# What an M67 Peptidase Surface Asks of an Antibody

The target is an M67 family peptidase from Chloroflexota, and the sequence may be one domain of it.

Target: MRCLGCSDLDAMSVVFRLRKKHWQQMRADAAHKAPEEACGLVAGLEGTSTKVYAVENSLHSPVKFRMDAQQQVDAFLKIEKKGWELAAIYHSHPNGPETPSITDIAEAAYPDVIHLIWSGLNGEWQCRGFIIRQGAFVEIGLEVLDQE

Starting antibody, heavy chain (HC) and light chain (LC), each numbered sequentially: VH: QVQLVQSGGEVKKPGASVKVSCKASGYTFTLYGMSWVRQAPGQGLEWMGWIRTVNGKTNYEQKFQGRVTMTTDTSTGTAYMELRSLTSDDTAVYYCARVIIPYMDYDSWGLIYVWGQGTTVTVSS VL: DIQLTQSPDSLAVSLGERATINCKSSQSLLLSNSKNTPLAWYQQKPGQPPKLLIYWASSRLSGVPDRFSGSGSGTDFTLTISSLQAEDVAVYYCQQSMNGPVTFGGGTKVDIK

The two are predicted to dock like this:
Amino acid sequence: MRCLGCSDLDAMSVVFRLRKKHWQQMRADAAHKAPEEACGLVAGLEGTSTKVYAVENSLHSPVKFRMDAQQQVDAFLKIEKKGWELAAIYHSHPNGPETPSITDIAEAAYPDVIHLIWSGLNGEWQCRGFIIRQGAFVEIGLEVLDQE
Amino acid sequence: QVQLVQSGGEVKKPGASVKVSCKASGYTFTLYGMSWVRQAPGQGLEWMGWIRTVNGKTNYEQKFQGRVTMTTDTSTGTAYMELRSLTSDDTAVYYCARVIIPYMDYDSWGLIYVWGQGTTVTVSS
Amino acid sequence: DIQLTQSPDSLAVSLGERATINCKSSQSLLLSNSKNTPLAWYQQKPGQPPKLLIYWASSRLSGVPDRFSGSGSGTDFTLTISSLQAEDVAVYYCQQSMNGPVTFGGGTKVDIK
């Protein structure tokens, strides 16, 4: 079955629910890895995050990311074993922009997966979610759940 | 449960085409690729190519370029492989197999995992 | 294209004893910018599709018995069955997906002696 499907996106608002601990984990990863781009995978079930898999950026670059291939595959297998789905991919832009870069748009491989962008402007980290398709992006809502 | 269920076996004459279907269920179809692998009687496994289900981008083994077309229908979660200009050398069991292709590693490599039951194609005059 | 050569073509091993299958790559399977070794091992029984056992040369897929292990790097790889069981009678294939077309080894048939 599709992630957030194309037809569903056209007909309704999309909101992704992040448990607070997963939000905090991604923020910590982004902050720790700065000035390099951090990246990883977010597992989910029924529109709510279940686990964050931080992975190495094999480029070790402040302006590009490439998730380590072995860690990605290992995460996919772990997610499937749990009966979860890949809900989102995240990466960071320590110095902006707050939205997907030209490179992010050109190289997006999962148009039905949420892309979480962490930006670290002025030492403050914020996270925005997007669907990226065919040279464009649409922002989606994020809801951070106060309880675990 | 993750499943790949293929169409039934076929008998074809030389020069004809065959189109094999592979219905996926139990997972998000567009997050994985689909590979096609064949096995002639008594022989080993031969990779034919794979397709990214989300955008239809294909990577064909050189031997099959010009004769093979791989497609998907994301609304039904079905992958297809069509092989044209059949000869007796195309007699084989044809498998679809789901592949994990790492994000942003486009056509270099992937992990082939979870296989369909196979479709026997017999080409005889 | 990367060719994989398996040896032996077949072997017979007594129940409970070790079976060793070798796979040699025509090119190194070590990616220059990472530690990835995209070599996998599959088991295939008659009339069945192949079944993944080992990926990344040495990572055992969840649910695969721990008597199966993979090792090696560069050009030389080994699948070991530490204590052969009756259900392990099958043909085993190595497979690489590093660069260019995906290729498989020619297979190694394992039987009980």
């Amino acid at each position: 079955m599709r992630c957030l499907g194309c037809s569903d996106l056209d007909a309704m608002s999309v909101v992704f629910r992040l448990r607070k601990k997963h939000w905090q984990q991604m923020r910590a990863d982004a902050a720790h890895k700065a000035p390099e781009e951090a990246c990883g995978l977010v597992a989910g079930l029924e529109g709510t995050s279940t686990k964050v898999y931080a992975v190495e950026n094999s480029l070790h670059s402040p302006v590009k990311f490439r998730m380590d291939a072995q860690q990605q595959v290992d995460a996919f297998l772990k997610i499937e074993k749990k009966g979860w789905e890949l809900a989102a991919i995240y990466h960071s832009h320590p110095n902006g922009p707050e939205t997907p870069s030209i490179t992010d748009i050109a190289e997006a491989a999962y148009p039905d997966v949420i892309h979480l962008i962490w930006s670290g402007l002025n030492g403050e980290w914020q996270c925005r979610g997007f669907i990226i398709r065919q040279g464009a992006f649409v922002e989606i809502g994020l809801e951070v759940l106060d309880q675990e | 449960q993750v499943q790949l269920v293929q169409s039934g076996g076929e008998v074809k004459k030389p020069g004809a085409s065959v189109k094999v279907s592979c219905k996926a269920s139990g997972y998000t179809f567009t997050l994985y690729g689909m590979s096609w692998v064949r096995q002639a009687p008594g022989q080993g496994l031969e990779w034919m190519g794979w397709i990214r289900t989300v955008n239809g981008k294909t990577n064909y083994e050189q031997k099959f370029q010009g004769r093979v077309t791989m497609t998907t229908d994301t609304s039904t979660g079905t992958a297809y492989m069509e092989l044209r200009s059949l000869t007796s050398d195309d007699t084989a069991v044809y498998y679809c197999a789901r592949v994990i292709i790492p994000y942003m590693d486009y056509d270099s490599w992937g992990l082939i995992y979870v296989w369909g039951q196979g479709t026997t194609v017999t080409v005889s005059s | 294209d990367i060719q994989l050569t398996q040896s032996p073509d077949s072997l017979a091993v007594s129940l409970g004893e070790r079976a060793t299958i070798n796979c040699k790559s025509s090119q190194s399977l070590l990616l220059s910018n990472s530690k990835n070794t995209p070599l996998a091992w599959y088991q295939q029984k008659p009339g069945q599709p192949p079944k993944l056992l080992i990926y990344w040369a040495s990572s055992r897929l969840s649910g695969v018995p721990d008597r199966f292990s993979g090792s090696g790097s560069g050009t030389d790889f080994t699948l070991t069955i530490s204590s052969l069981q009756a259900e392990d009678v099958a043909v085993y294939y190595c497979q690489q997906s590093m660069n260019g077309p995906v290729t498989f080894g020619g297979g190694t048939k394992v039987d009980i002696k």

Nobody has made or tested any binder described here; the structures are computed, and so are the effects on binding.

## The LC loops above Leu77 and Gln70

**Trial 1.** LC Leu61, in CDR-L2, packs against target Leu77. The substitution is LC Leu61 to Val, which keeps the side chain greasy but shortens it. Does the lost length matter?

Prediction: the substitution is neutral, and the starting design remains the incumbent. Val61 makes no steady contact with the target. The likely reading is that Leu61's touch on Leu77 adds little.

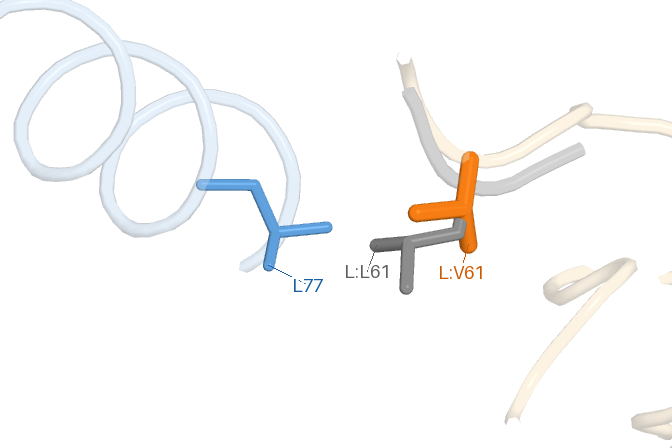
LC Leu61 to Val beside target Leu77, with the old side chain in gray, the new one in orange and the target in blue. Throughout, dashed lines are the polar contacts of just the one model drawn; a bond that most other predictions lack is treated as absent in the text.

**Trial 2.** Three substitutions arrive together. HC Asp105 to Pro removes a salt bridge with target Arg66. HC Trp109 to Gly removes an aromatic ring packed on target Ala69. LC Asn36 to Lys, in CDR-L1, replaces a side chain that only grazes target Asp68, Ala69 and Gln70. What is the sum?

Prediction: the trio is tolerated, with no real change in rank, so the incumbent stays. Pro105 and Gly109 make only marginal contact, while Lys36 now packs on Gln70. A gain at Lys36 may offset losses in CDR-H3, but the trial can't separate them.

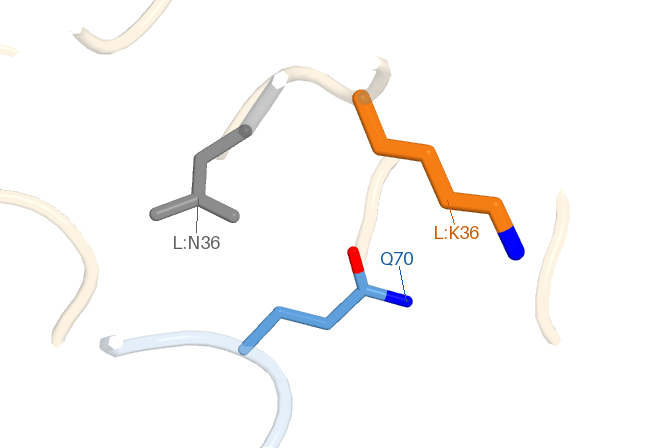
LC Asn36 to Lys near target Gln70, with the old binder laid onto the new pose.

## CDR-H3 between Arg66 and the helix

**Trial 3.** HC Met104, in CDR-H3, packs on target Phe65 and Glu107. HC Met104 to Ser trades a long, greasy side chain for a small polar one. Is that a loss of grip or a better match?

Prediction: the Ser104 design is a better predicted binder and becomes the incumbent. Ser104 gives up both old contacts and rests on target Arg66. A plausible reason is that a small polar group sits more comfortably among charged neighbors than methionine does.

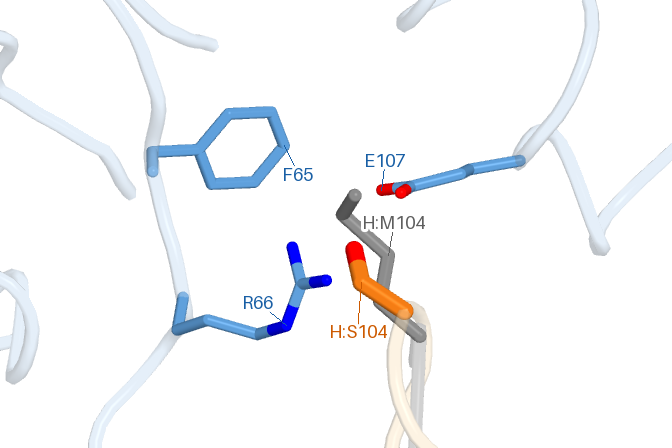
HC Met104 to Ser, with target Phe65, Arg66 and Glu107.

**Trial 4.** HC Ile100 packs on target Val73, Phe76 and Leu77, a greasy stretch of helix. HC Ile100 to Tyr brings a larger side chain with a hydroxyl group. Could the extra reach pay off?

Prediction: the substitution is strongly damaging, and the incumbent holds. Yet Tyr100 gains hydrogen bonds to target Gln72 and Tyr110, and keeps Val73 and Phe76. Only the packing on Leu77 goes. Tyrosine's bulk and polarity may suit this greasy patch poorly, but the listed contacts don't account for so large a drop.

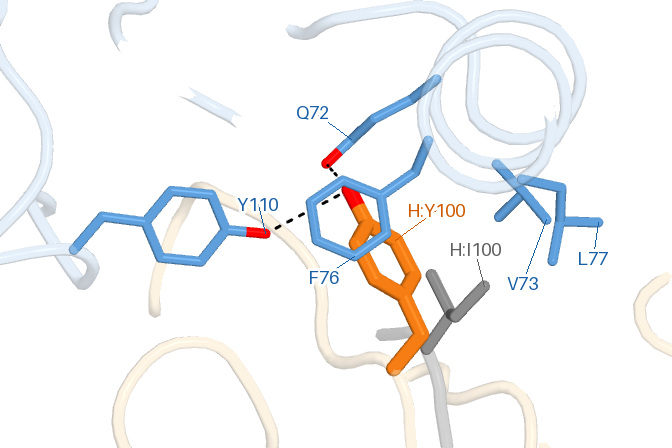
HC Ile100 to Tyr, with target Gln72, Val73, Phe76, Leu77 and Tyr110.

## Around the target's loops

**Trial 5.** HC Val54, in CDR-H2, packs on target Pro111. LC Asn33, in CDR-L1, barely reaches target Ser58. The substitutions are HC Val54 to Ala, which is smaller, and LC Asn33 to Asp, which adds a negative charge. Should a new charge near target Asp68 cause worry?

Prediction: the pair is beneficial, and both substitutions join the incumbent. Ala54 still packs on Pro111. Asp33 does sit near the like-charged Asp68, which by itself looks unfavorable. Elsewhere, HC Ser104 gains a hydrogen bond to target Glu107 and HC Ile101 packs on target Tyr110. Which substitution earns the improvement remains unknown.

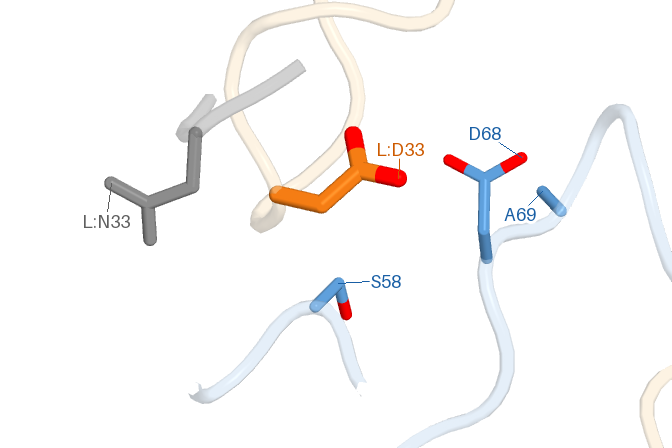
LC Asn33 to Asp, with target Ser58, Asp68 and Ala69.

**Trial 6.** Three HC substitutions come next. Thr30 to Tyr replaces a side chain hydrogen-bonded to target Asp112. Arg98 to Ile removes a salt bridge with target Glu80. Tyr103 to Thr shrinks a ring that packs on target Phe65, Ile89, Ala108, Tyr110 and His115 and also hydrogen-bonds to His115. Can an interface absorb all that?

Prediction: the trio is neutral, and the incumbent is unchanged. Ile98 has no steady contact, and Thr103 keeps a smaller set that includes Gln72, Ile89 and Tyr110. Tyr30, meanwhile, packs on target Tyr110 and Val113 and hydrogen-bonds to the backbone of Leu86. The new aromatic contacts may compensate for the losses, though no single effect can be read out.

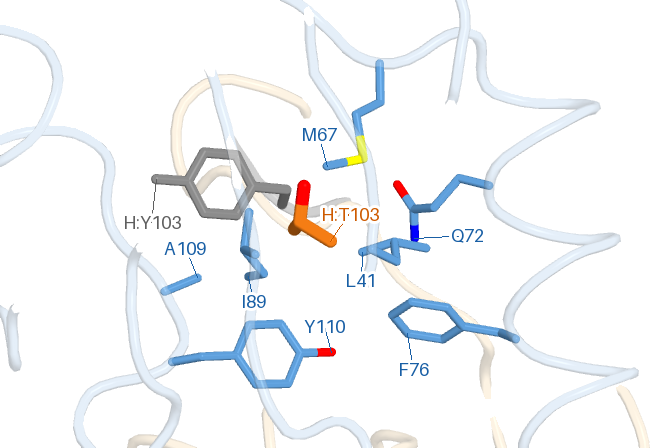
HC Tyr103 to Thr, with target Leu41, Met67, Gln72, Phe76, Ile89, Ala109 and Tyr110.

**Trial 7.** HC Ile101 packs on target Tyr110 and hydrogen-bonds to it through its backbone. HC Asp105 has a backbone-to-backbone hydrogen bond with target Glu107. LC Asn36 hydrogen-bonds to target Asp68 and packs on Ala69 and Gln70. The substitutions are HC Ile101 to Met, HC Asp105 to Met and LC Asn36 to Lys. What happens when an acid leaves Glu107's side and a base arrives beside Asp68?

Prediction: the combination ranks better, and all three substitutions enter the incumbent. Met105 keeps the backbone bond and adds packing on Glu107 and Ala109. Met101's backbone now bonds to both Gln72 and Tyr110. Lys36 forms a salt bridge with Asp68. Both charge changes make sense beside acidic residues, but the credit stays shared.

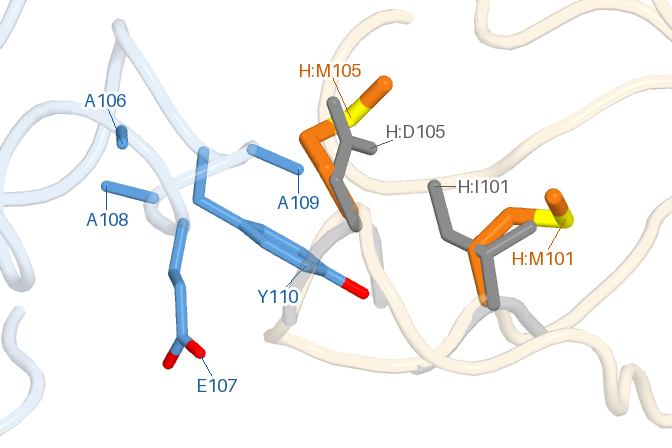
HC Asp105 to Met and HC Ile101 to Met, with target Ala106, Glu107, Ala108, Ala109 and Tyr110.

## From Arg66 along the helix

**Trial 8.** HC Ser104 packs on target Arg66. HC Ser104 to Met restores the starting residue, now in a changed loop. Does methionine fit better in its new company?

Prediction: the Met104 version is a poorer predicted binder, and Ser104 stays. Met104 returns to Phe65 and Glu107 and leaves Arg66. HC Thr30 also loses its hydrogen bond to Asp112. This agrees with trial 3: the site seems to prefer a small polar residue to a long greasy one.

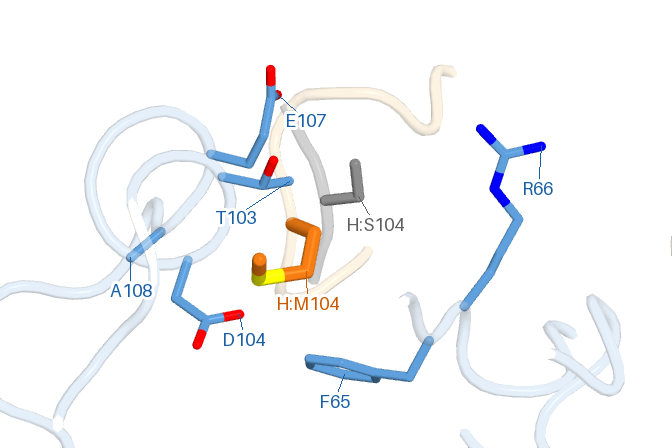
HC Ser104 to Met, with target Phe65, Arg66, Thr103, Asp104, Glu107 and Ala108.

**Trial 9.** LC Leu61 still packs on target Leu77. LC Leu61 to Phe goes the opposite way from trial 1, toward more bulk. Does a ring grip better?

Prediction: the substitution is tolerated without gain, and the incumbent stands. Phe61 also packs on Leu77, while neighboring LC Ser62 loses its hydrogen bond to target Lys81. That loss may cancel any benefit from the ring.

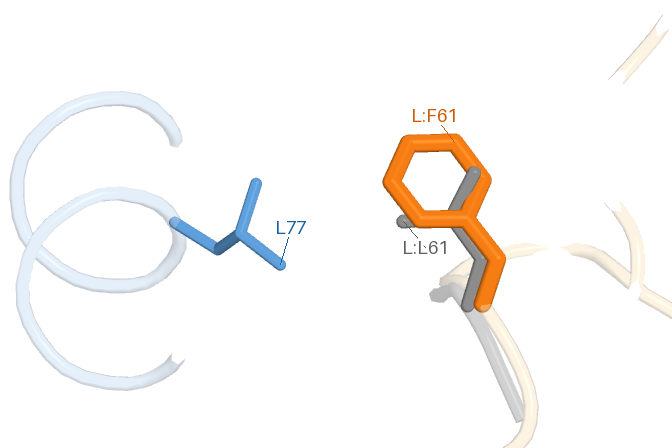
LC Leu61 to Phe beside target Leu77.

**Trial 10.** HC Tyr106, in CDR-H3, packs on target Glu107. HC Tyr106 to Met swaps the ring for a flexible chain. Is the ring needed?

Prediction: the substitution is neutral, and Tyr106 remains in the incumbent. Met106 packs on Glu107 too, so this contact probably doesn't depend on aromaticity.

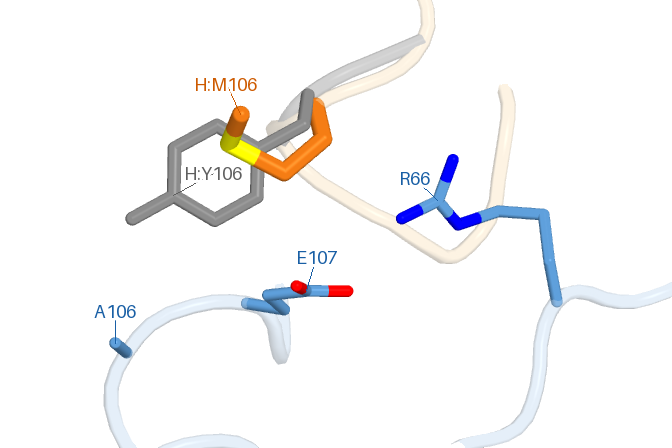
HC Tyr106 to Met, with target Arg66, Ala106 and Glu107.

**Trial 11.** HC Leu31, in CDR-H1, has only loose contacts with target Phe76, Leu86, Tyr110 and Val113. HC Tyr113 packs on target Leu77 and hydrogen-bonds to Glu80. LC Tyr55, a framework residue, packs on Val73 and Leu77 and hydrogen-bonds to Asp74. The substitutions are HC Leu31 to Phe, HC Tyr113 to Lys and LC Tyr55 to Phe. Does a firmer CDR-H1 outweigh the changes along the helix?

Prediction: the trio ranks worse, so none of it is kept. Phe31 does pack on Leu86 and Val113. But Lys113 barely meets Leu77, and Phe55, without a hydroxyl, loses Asp74. Lost polar contacts along the helix are a likely cause, though the blame can't be divided.

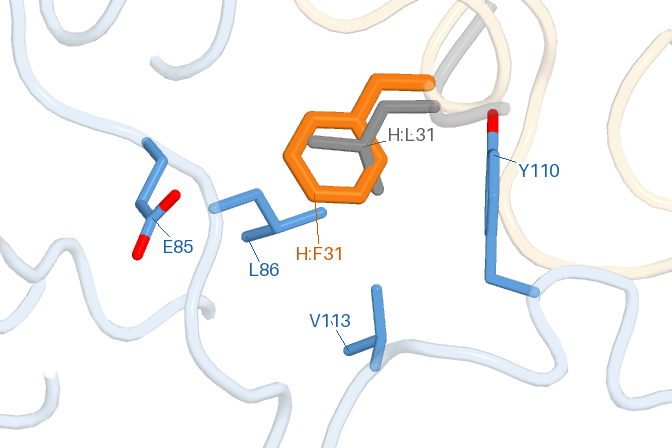
HC Leu31 to Phe, with target Glu85, Leu86, Tyr110 and Val113.

**Trial 12.** LC Tyr55 is again the question, this time alone: LC Tyr55 to Lys. The old residue packs on target Val73 and Leu77 and hydrogen-bonds to Asp74. Can a positive charge do the same job?

Prediction: the substitution makes no appreciable difference, and the incumbent keeps Tyr55. Lys55 retains both packing contacts and forms a salt bridge with Asp74. An opposite charge plausibly stands in for the lost hydrogen bond.

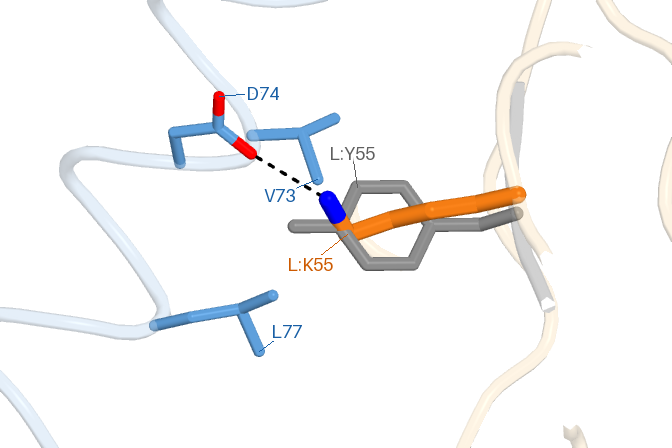
LC Tyr55 to Lys, with target Val73, Asp74 and Leu77.

## CDR-H3 over Ala69, and CDR-H1 on Phe76

**Trial 13.** HC Trp109 packs on target Ala69, Gln72 and Val73. HC Trp109 to Gly, seen earlier only in company, now stands alone. What is the ring worth?

Prediction: the substitution is deleterious, and Trp109 stays. Gly109 merely skims Ala69 and Val73. Losing a large aromatic surface is the likely reason. In trial 2 the same change came with two others in a different background, which may have masked its cost.

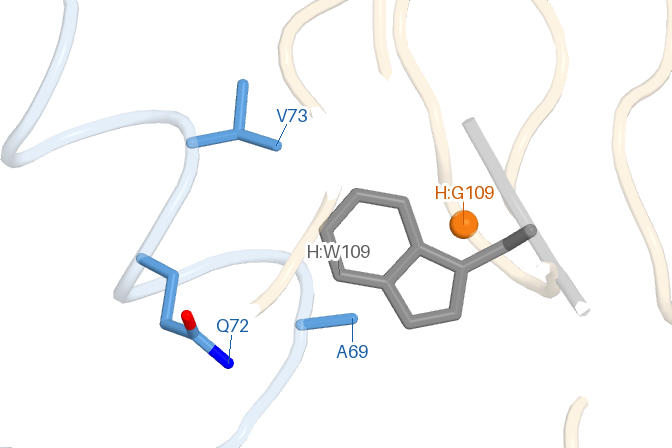
HC Trp109 to Gly, with target Ala69, Gln72 and Val73.

**Trial 14.** HC Tyr106 packs on target Glu107; HC Tyr113 packs on Leu77 and hydrogen-bonds to Glu80. The substitutions are HC Tyr106 to Gln and HC Tyr113 to Ile. Are these two tyrosines essential?

Prediction: the pair is tolerated, with the incumbent retained. Gln106 still packs on Glu107, whereas Ile113 has no steady contact. Tyr113's contacts may therefore matter less than they appear to, unless Gln106 or a shift elsewhere compensates.

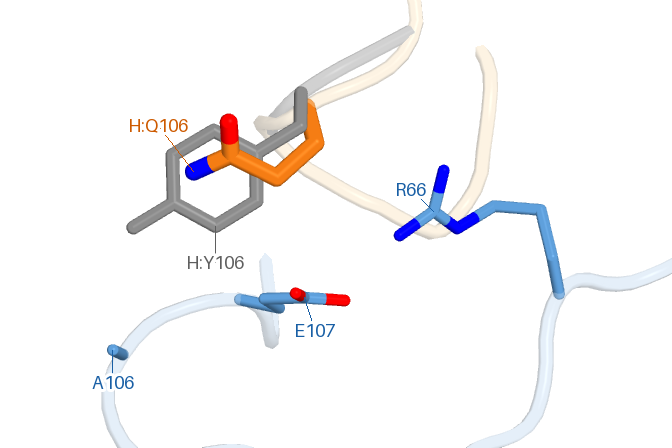
HC Tyr106 to Gln, with target Arg66, Ala106 and Glu107.

**Trial 15.** HC Tyr32, in CDR-H1, packs on target Phe76; HC Ser104 on Arg66; LC Leu61 on Leu77. The substitutions are HC Tyr32 to Thr, HC Ser104 to Gly and LC Leu61 to Ile. What follows when three contacts are trimmed at once?

Prediction: the trio is damaging, and the incumbent survives. Thr32 and Ile61 hardly touch their old partners, and Gly104 has no steady contact. Since position 61 tolerates other changes, the loss more likely comes from Tyr32, Ser104 or both, but this remains an inference.

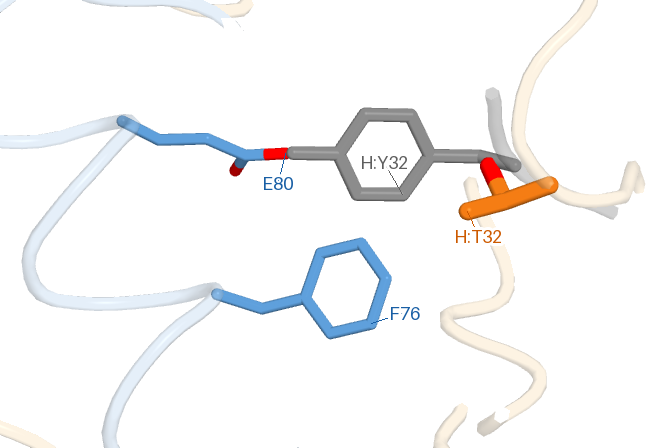
HC Tyr32 to Thr, with target Phe76 and Glu80.

## The final complex

The overall best is the incumbent from trial 7. It carries HC Val54 to Ala, Ile101 to Met, Met104 to Ser and Asp105 to Met, with LC Asn33 to Asp and Asn36 to Lys. It ranks far better than the starting design.

Final design: VH: QVQLVQSGGEVKKPGASVKVSCKASGYTFTLYGMSWVRQAPGQGLEWMGWIRTANGKTNYEQKFQGRVTMTTDTSTGTAYMELRSLTSDDTAVYYCARVIMPYSMYDSWGLIYVWGQGTTVTVSS VL: DIQLTQSPDSLAVSLGERATINCKSSQSLLLSDSKKTPLAWYQQKPGQPPKLLIYWASSRLSGVPDRFSGSGSGTDFTLTISSLQAEDVAVYYCQQSMNGPVTFGGGTKVDIK

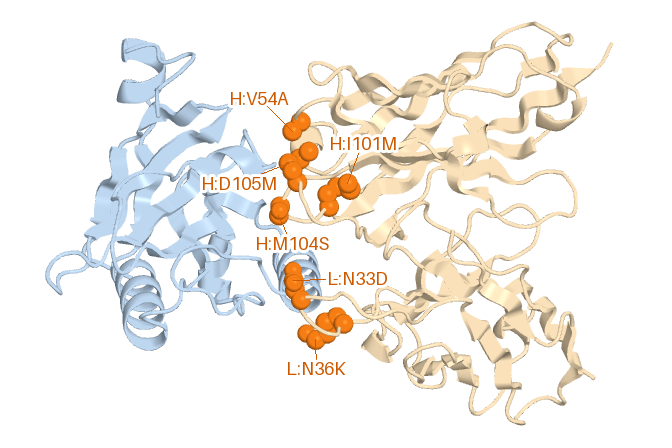
The whole final complex, with the target in pale blue, the binder in pale orange and the side chains that differ from the start as orange spheres.

## What this target wants from a binder

The predictions favor a greasy, well-fitted contact on the helix at Val73, Phe76 and Leu77. HC Ile100 supplies it, and tyrosine there is the change to avoid most. Nearby, HC Trp109 offers a broad aromatic surface to Ala69, Gln72 and Val73, and glycine is a poor replacement.

Beside Arg66, HC position 104 favors small, polar serine over methionine, a preference seen in both directions. Glycine there remains suspect, because it was tried only in a group.

The target's acidic residues reward attention to charge. LC position 55 should reach Asp74, by tyrosine's hydrogen bond or lysine's salt bridge; phenylalanine can't, though its cost was never isolated. LC Lys36 pairs sensibly with Asp68, and HC Met105 takes an acid away from Glu107, but these improved the design only together with HC Met101. HC Ala54 and LC Asp33 likewise share their credit.

Some positions look forgiving. LC 61 accepts valine or phenylalanine, and HC 106 accepts methionine. HC Tyr32 is worth keeping on Phe76 as a precaution, not as a proven need. The broader lesson is to protect the packing on the helix, match charge and size near the loops, and test grouped changes singly before trusting any one of them.